Side-chain changes in a minibinder against a bacterial HNH nuclease domain-containing protein

The target was a bacterial HNH nuclease domain-containing protein, of which the sequence used may represent a single domain. Its site combined a loop bearing aromatic and aliphatic side chains with arginine-rich surfaces from both ends of the chain.

Target sequence: MPVSQLTRRLVRERANRYCEYCHADERWQFIRFTIDHIRPQSAGGSDKADNLALACRNCNERRGNRMTGRDPDSGEMVVLFNPRSQLWSDHFVWDTTRLRIVGQTPSGRATVVLLDLNDDRHDGDVIRIRQRDLLDGYHPPQDDPVLPDESPG

Starting binder, 70 residues: SEMLERFARLFSGVHFDPEEGGFDEEAIEAILEELAREFPDLSPDEFFEEVLELRELYRAYYEEAARARQ

In silico complex, binder last:
């Protein structure tokens, strides 16, 4: 059964229109974000809102059907960040420039790597988009943590 | 800019689907492809920068259409 319109609206409003992995804002994207099944339907995941997340196309495609990824620090396979049971701010922080996401836990680090949250090598350069949105006052989300600036200036 | 004015003209006929809460994505892709053909002297980086400018206008259209649905 496909996700109902009512459920899609709930998921979007709950996420405040942000991608729940990379915190990109759906409002200024030409292509709307997707409804991501955290446990994929192929593994028995439900269509109920407690198994759903709002995800940009890149994050949804790069995650695919995976629920685990490799932590680059330990080398171990760990559970990926789950927006229905974990807080973004517990696992991620914006660097001092506000342009790059830093993973703070095994799950956060694995998610940054697997979903390529800081991709700067493609035509749709997320860093350039974040930089423009920062200058225009739309990035980052207001309550997101940011590493302190330790410059002497 | 010339591209901004052209985008606005092409976008004026794009349908907003209140059930899906968004504009017709195929129409938007077709507009971006047409703009790439109309401005062939722009490098890929220059075209990308212009597309970033178009996003501000798109945001205004989206907010207007979404408010009307409310």
């Amino acid at each position: 059964m496909p996700v109902s319109q009512l459920t899609r609206r709930l998921v979007r409003e709950r996420a405040n229109r942000y991608c729940e992995y990379c915190h990109a804002d759906e409002r200024w994207q030409f292509i709307r974000f997707t409804i991501d099944h955290i446990r994929p339907q192929s593994a028995g995941g439900s269509d109920k809102a407690d198994n759903l997340a709002l995800a940009c196309r890149n994050c949804n495609e790069r995650r695919g059907n995976r629920m685990t990824g490799r932590d680059p620090d330990s080398g171990e396979m760990v559970v990926l960040f789950n927006p229905r049971s974990q807080l973004w701010s517990d696992h991620f922080v914006w660097d001092t420039t506000r342009l790059r996401i830093v993973g703070q836990t095994p799950s956060g680090r694995a998610t940054v790597v697997l979903l390529d949250l800081n991709d700067d090598r493609h035509d749709g350069d997320v860093i350039r988009i974040r930089q423009r949105d920062l200058l225009d006052g739309y990035h980052p989300p207001q309550d997101d943590p940011v590493l302190p600036d330790e410059s002497p200036g | 800019s010339e591209m901004l004015e052209r985008f606005a003209r092409l976008f004026s006929g794009v349908h907003f689907d209140p059930e899906e809460g968004g504009f017709d994505e195929e129409a938007i892709e077709a507009i971006l492809e047409e703009l790439a053909r109309e401005f062939p002297d722009l490098s890929p980086d220059e075209f990308f920068e212009e597309v970033l400018e178009l996003r501000e206008l798109y945001r205004a259209y989206y907010e207007e259409a979404a408010r009307a649905r409310q």

In the starting model, all three binder helices met the target loop at Phe30. The binder loop after helix 1 lay near target Arg8 and Arg32, and helix 3 ran past target Arg128, Arg132 and Asp133. All structures were computed, and each reported effect reflects a predicted interface rather than a measurement. Each candidate was made from the working design, meaning the best design up to that point.

1. The first candidate combined F7W, E19D, E25L and Y58M. Binder Phe7 had rested on target Phe30, Glu19 had grazed target Gln5, Glu25 had engaged target Ile31, Arg32 and Arg57, and Tyr58 had lain against target Gln29 and Phe30. The set was predicted to impair binding and was dropped. No reliable pose emerged; losing the polar contacts of Glu25 was one possible cause.

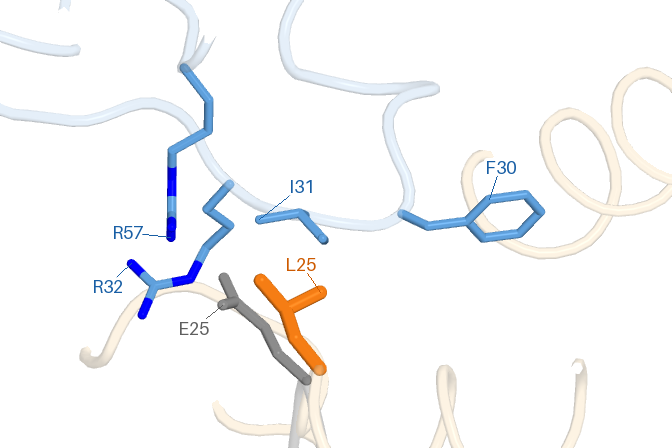
E25L laid onto the earlier pose, with the old side chain gray, the new one orange, and target Phe30, Ile31, Arg32 and Arg57 blue. Each close-up shows one of several predicted models, with close polar atoms joined by dashes; the text follows the consensus of the predictions, so the two can differ.

2. E20I, L32R and Y58F came next. Binder Glu20 had hydrogen-bonded to target Gln5 and paired with target Arg8, Leu32 had covered target Phe30, and Tyr58 had bonded to the target Gln29 backbone. Predicted binding was much weaker. The binder could not be placed with confidence, perhaps because a salt bridge was removed and a charge introduced at a hydrophobic contact.

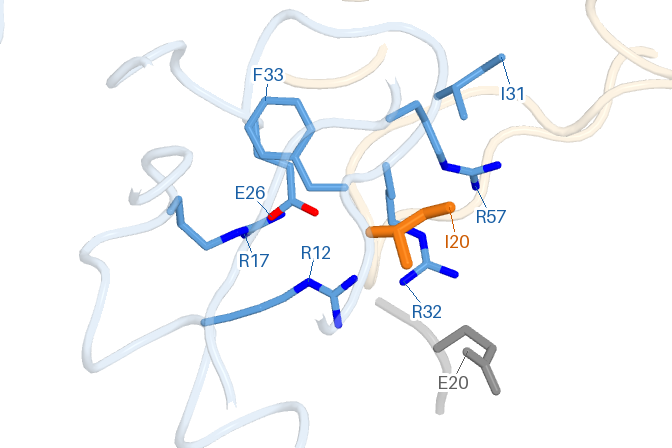
E20I laid onto the earlier pose, near target Arg12, Arg17 and Arg32.

3. E19D, E20T and L54A replaced the same Glu20, along with binder Glu19 and Leu54, which had only brushed target Gln5 and Phe30, respectively. The combination was computed to be unfavorable, and its pose was uncertain. Threonine cannot form a salt bridge with target Arg8, which may have contributed.

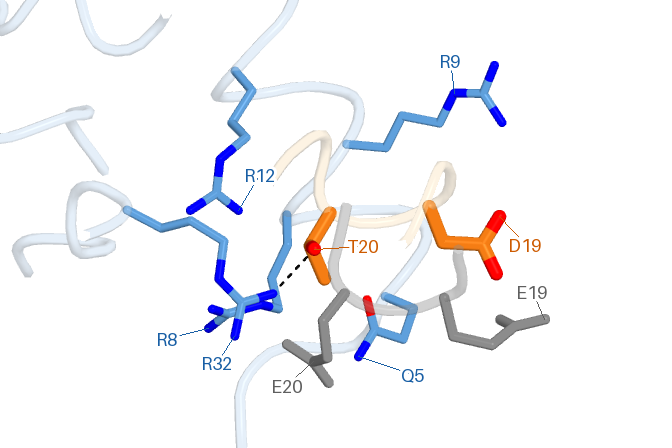
E20T and E19D with target Gln5, Arg8, Arg9, Arg12 and Arg32.

4. This candidate carried L32Y, E49R, R55Q and E56N. Binder Leu32 and Arg55 had both contacted target Phe30, with Arg55 also linking the target Trp28 backbone and Asp133. Binder Glu49 had paired with target Arg128, and Glu56 had skimmed target Arg132. The candidate was predicted to bind far more weakly and had no dependable pose. Repulsion from Arg128 and loss of the Arg55 network were both plausible causes.

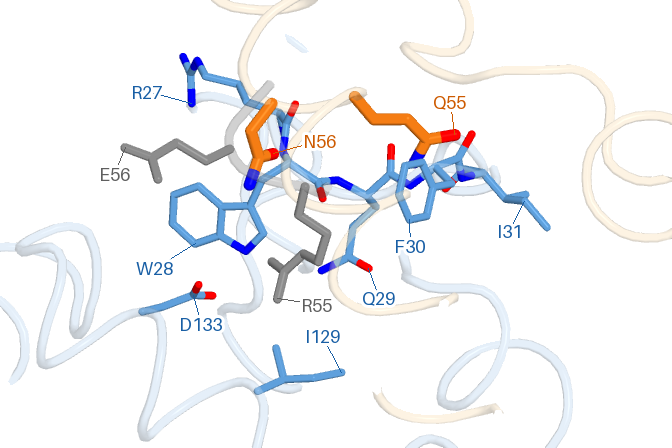
R55Q and E56N laid onto the earlier pose, with target Trp28, Phe30 and Asp133.

5. E25D, R55K, Y58R and R59N all altered binder residues facing the target loop from Trp28 to Arg32; Arg59 had lain against target Trp28 and Tyr138. The changes were predicted to impair binding severely, and the resulting contacts were unresolved. Although positions 25 and 55 kept their charges, the loop probably also required particular shapes and hydrogen bonds.

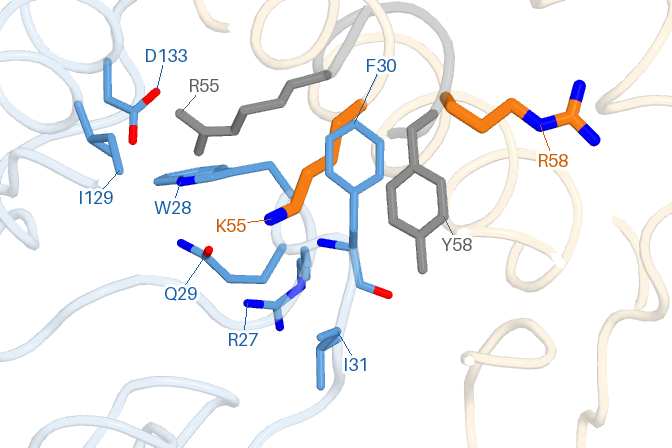
R55K and Y58R laid onto the earlier pose, with target Trp28, Gln29, Phe30 and Asp133.

6. E20Y, F48H, E53Q and R59L were made together. Binder Glu20 and Glu53 had paired with target Arg8 and Arg132, Phe48 had leaned on target Arg128 and Ile129, and Arg59 had met target Trp28. The set was computed to be strongly unfavorable, so the starting binder remained the working design. No pose was trustworthy, but removing acids opposite arginines was a likely cost.

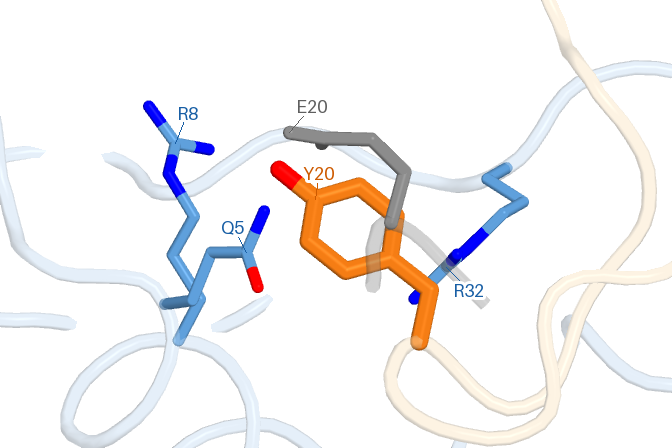
E20Y with target Gln5, Arg8 and Arg32.

7. L4A, I28V and E56K changed one residue in each helix. Binder Leu4 had made no consistent target contact, Ile28 had touched target Phe30, and Glu56 had just reached target Arg132. Predicted binding was stronger, and this candidate became the working design. Val28 kept the Phe30 contact, Lys56 lightly touched target Arg132 and Asp136, and binder Leu52 settled against Arg132. A positive charge near Asp136 may have helped, although no change was tested alone.

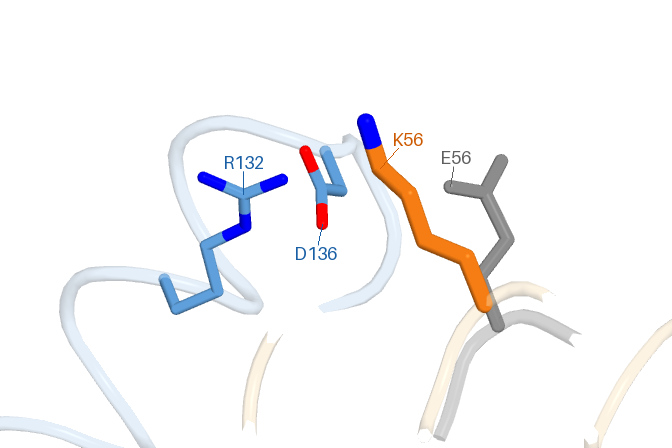
E56K with target Arg132 and Asp136.

8. E25D was paired with E33A. Binder Glu25 had lain against target Ile31 and held target Arg32 by both backbone and side chain, whereas Glu33 had no regular target partner. The pair was predicted to impair binding and was not kept. Asp25 preserved those interactions, and binder Glu29 gained contact with Ile31, so the contacts did not explain the loss.

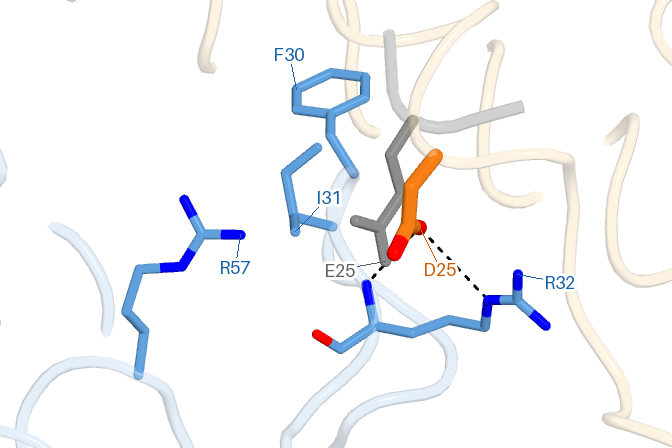
E25D with target Phe30, Ile31, Arg32 and Arg57.

9. G22A, D41H and Y58H followed. Binder Gly22 had grazed target Arg32, Asp41 had no stable target contact, and Tyr58 had spanned target Trp28 to Phe30, bonding to the Gln29 backbone. Predicted binding was essentially unchanged, and the working design stood. Ala22 now rested on Arg32, while His58 kept only Phe30. Gains and losses, here and elsewhere, may have cancelled.

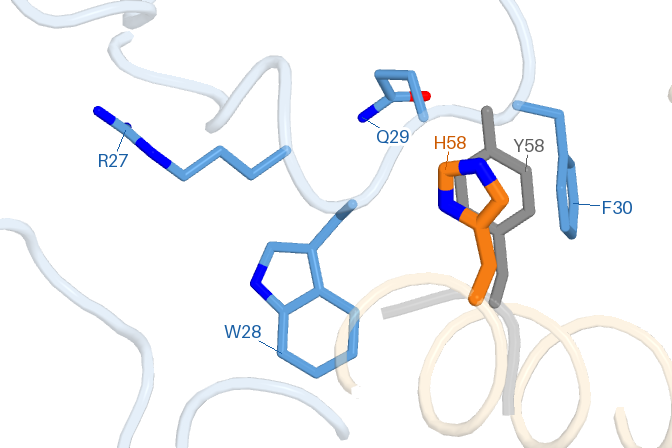
Y58H with target Arg27, Trp28, Gln29 and Phe30.

10. F48I and R55T both fell in helix 3. Binder Phe48 had covered target Gly124, Asp125 and Arg128, and Arg55 had lain on target Phe30 while pairing with target Asp133. The candidate was predicted to bind much more weakly and could not be positioned reliably. The shorter, branched side chains probably could not reach the same partners.

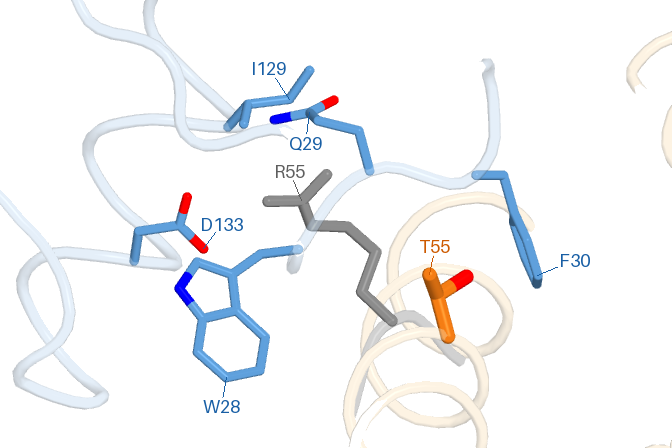
R55T with target Trp28, Phe30, Ile129 and Asp133.

11. L32I, F48Y and E53V altered the binder's Leu32 contact with target Phe30, its Phe48 contact with target Gly124, Asp125 and Arg128, and its Glu53 salt bridge to target Arg132. The set was computed to be unfavorable. Ile32 retained Phe30 and Tyr48 retained Gly124 and Arg128, but Val53 no longer engaged the target. The missing salt bridge was the simplest explanation, though it was not isolated.

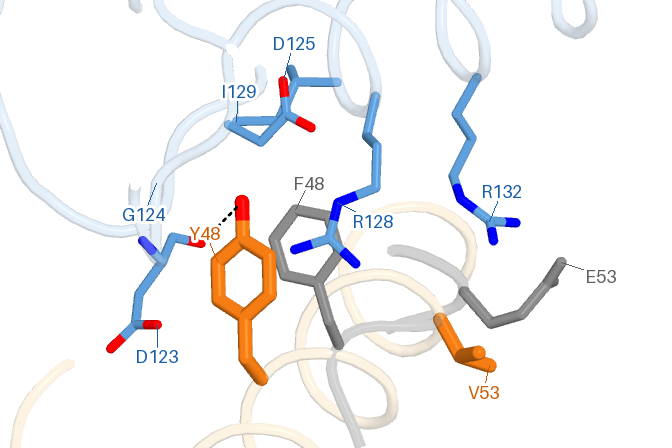
F48Y and E53V with target Gly124, Asp125, Arg128 and Arg132.

12. G22A and Y58H reappeared, now with E53D and Y62V. Binder Gly22 and Tyr58 had the contacts described for candidate 9, Glu53 had paired with target Arg132, and Tyr62 had hydrogen-bonded to target Arg17 and touched target Arg27. The changes were predicted to improve binding, and all were carried forward. Ala22 met target Arg32, Asp53 kept the salt bridge, His58 and binder Leu54 contacted target Phe30, and Val62 had no lasting target contact. Comparison with candidate 9 suggested that E53D, Y62V or the omission of D41H made the difference, perhaps by letting helix 3 seat differently.

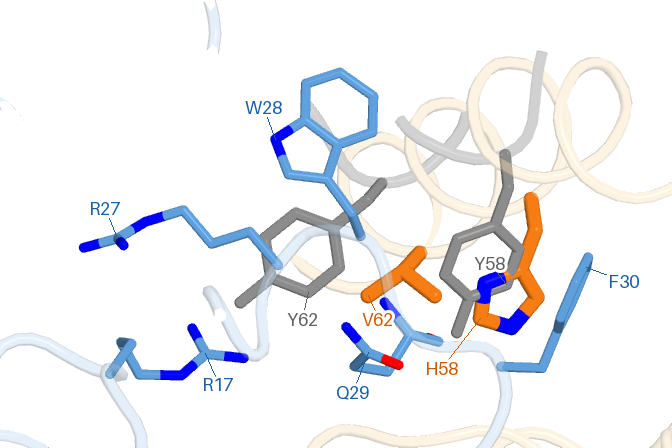
Y58H and Y62V with target Arg17, Arg27, Gln29 and Phe30.

13. The reversion A22G was combined with E25D. Binder Ala22 had rested on target Arg32, and Glu25 had engaged target Ile31 and Arg32. Predicted binding was weaker. Asp25 kept its partners and added a salt bridge to target Arg57, but Gly22 lost contact. The missing methyl group, or a more flexible loop, may have outweighed that gain.

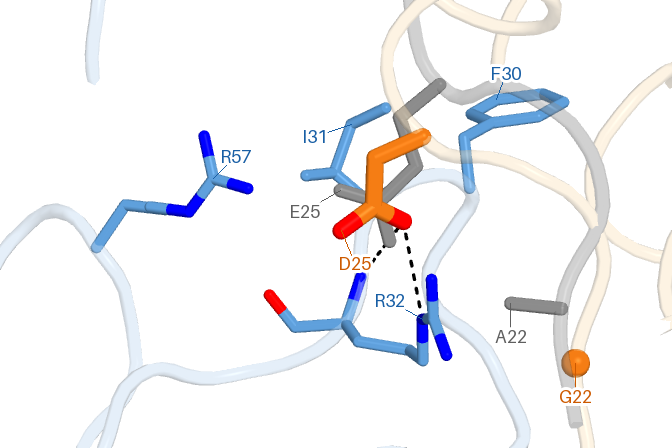
E25D and A22G with target Ile31, Arg32 and Arg57.

14. D45L and R59Q each removed a charge. Binder Asp45 had formed a salt bridge and a backbone hydrogen bond with target Arg128, and Arg59 had lain against target Trp28 and the like-charged Arg27. The pair was computed to be unfavorable. Leu45 made only a packing contact with Arg128, while Gln59 kept both neighbors. Losing the polar contacts to Arg128 probably cost more than any relief of repulsion returned.

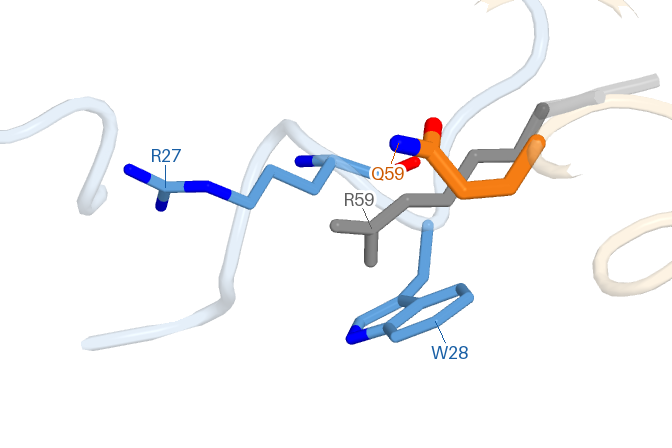
R59Q with target Arg27 and Trp28.

15. G21E was combined with E25D. Binder Gly21 had no consistent target partner, and Glu25 had contacted target Ile31 and Arg32. The candidate was predicted to bind more tightly and became the working design. Glu21 formed a salt bridge with target Arg17, Asp25 held Ile31 and Arg32, and binder Glu20 exchanged its hydrogen bond to target Gln5 for a backbone bond with target Arg12. Because the other candidates containing E25D had fared worse, the new salt bridge was the likelier source of the gain.

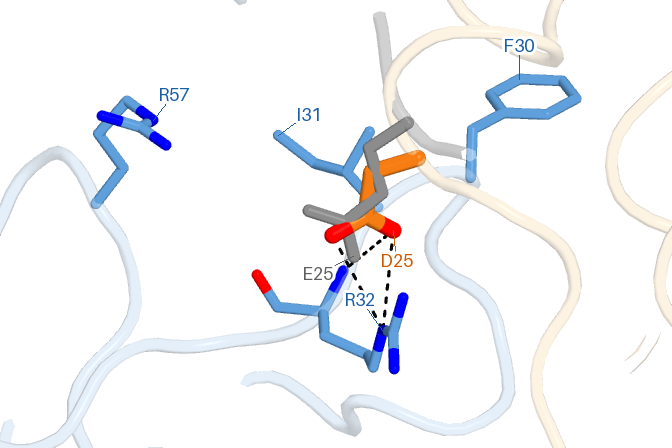
E25D beside target Phe30, Ile31, Arg32 and Arg57.

16. This candidate carried E20Q, E21K, E49H and L54K. Binder Glu20 had paired with target Arg8, Arg12 and Arg32, Glu21 with target Arg17, and Glu49 with target Arg128 and Arg132; Leu54 had bordered target Phe30. Predicted binding was far weaker, and no convincing pose remained. Removing acids and adding lysines presumably conflicted with both the basic surfaces and the hydrophobic center.

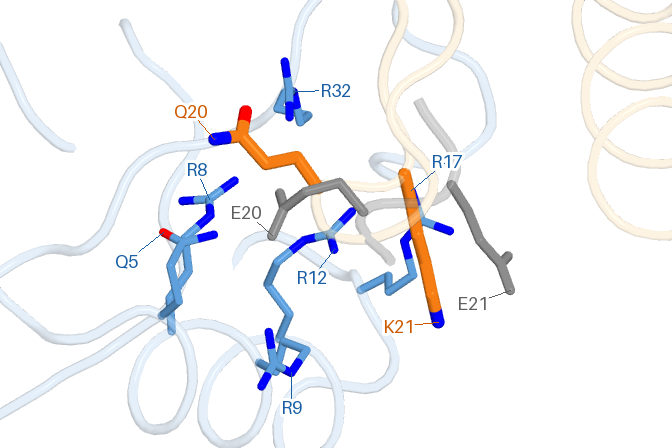
E20Q and E21K laid onto the earlier pose, with target Arg8, Arg12, Arg17 and Arg32.

17. D45W, L54Y and R55T were tested together. Binder Asp45 had held target Arg128, Leu54 and Arg55 had both touched target Phe30, and Arg55 had also bonded to target Trp28 and Asp133. The changes were predicted to impair binding greatly. The binder shifted, with Trp45 against target Asp123, Tyr54 and Thr55 disengaged, and binder Leu32 off Phe30. Loss of the Arg55 anchor, the added bulk, or both may have displaced it.

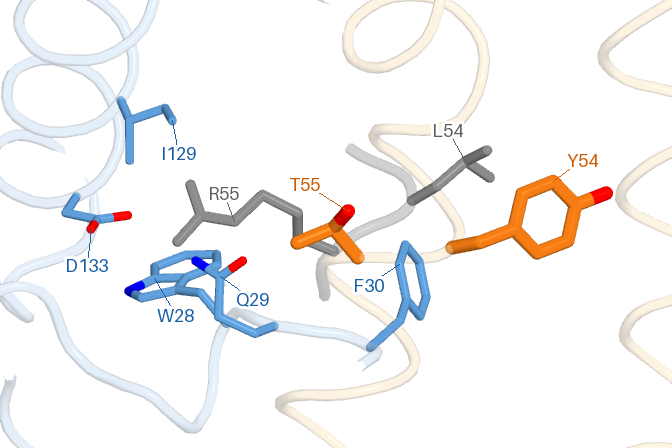
R55T and L54Y with target Trp28, Phe30 and Asp133.

18. E20Q, E49D, R55N and R59D replaced binder Glu20 and Glu49, which had paired with the target's arginine clusters, and Arg55 and Arg59, which had met the target loop around Trp28. The set was computed to be highly unfavorable, leaving the pose undefined. Asparagine could not reproduce the salt bridge to target Asp133, which was one of several possible causes.

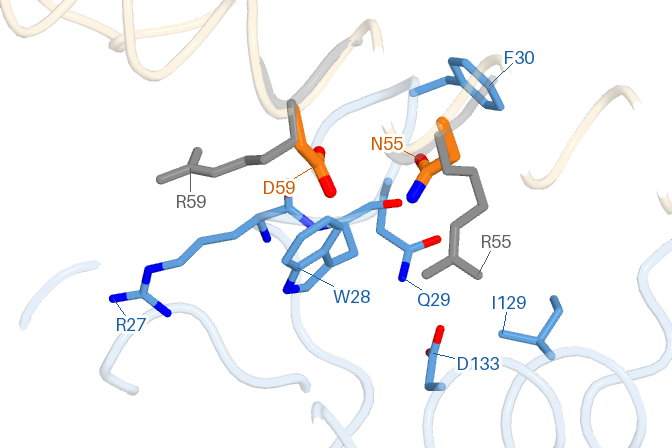
R55N and R59D laid onto the earlier pose, with target Arg27, Trp28, Phe30 and Asp133.

19. F7V, D25I, F48V and L52E spanned the interface. Binder Phe7 had contacted target Phe30, Asp25 had bonded to target Arg32, Phe48 had covered target Gly124, Arg128 and Ile129, and Leu52 had lain along target Arg132. The candidate was predicted to bind much more weakly and was discarded. Without a reliable pose, the loss of aromatic packing and of the acid facing Arg32 could only be suspected.

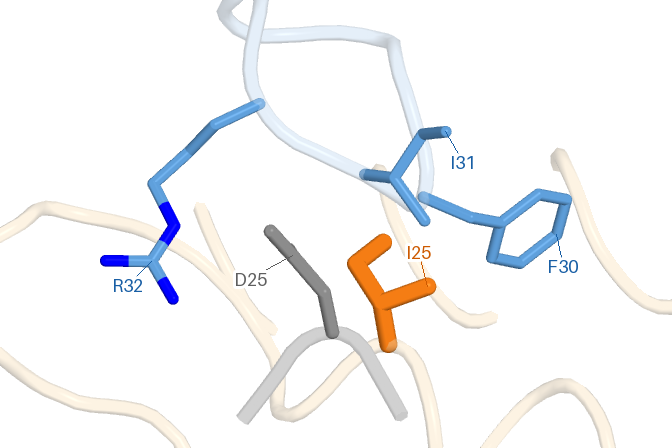
D25I laid onto the earlier pose, with target Phe30, Ile31 and Arg32.

Candidate 15 was the best design overall, with a confidently modelled interface and far stronger predicted binding than the starting binder. It carried L4A, G21E, G22A, E25D, I28V, E53D, E56K, Y58H and Y62V.

Final sequence: SEMAERFARLFSGVHFDPEEEAFDDEAVEAILEELAREFPDLSPDEFFEEVLDLRKLHRAYVEEAARARQ

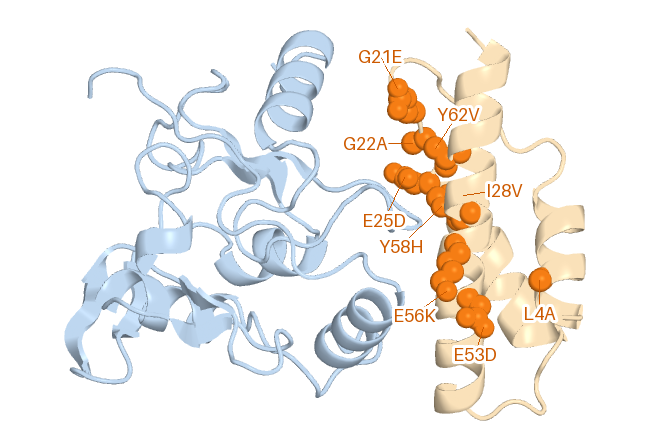
The final complex, with the target pale blue, the binder pale orange, and side chains that differ from the start as orange spheres.

The predictions favored a binder that enclosed target Phe30 in a largely hydrophobic pocket, formed here by binder Phe7, Val28, Leu32, Val51, Leu54 and His58. Binder Arg55 completed the pocket while linking the target Trp28 backbone and Asp133. Every candidate that replaced it, even with lysine, had much weaker predicted binding, although each also carried other changes. Phenylalanine at binder position 48 and leucine at 52 supplied further packing around target Arg128 and Arg132.

Around this center, the predictions favored complementary charge. Acids at binder positions 19, 20, 21 and 25 faced target Arg8, Arg9, Arg12, Arg17 and Arg32, with a small alanine at 22 against Arg32. Acids at binder positions 45, 49 and 53 faced target Arg128 and Arg132, and lysine at 56 paired with target Asp136. Aspartate and glutamate both maintained salt bridges at 25 and 53. The predictions disfavored combinations that neutralized or reversed the interface acids, put charged or bulkier residues at binder positions 32 or 54, reduced the size of binder Phe48, or gave up binder Arg55.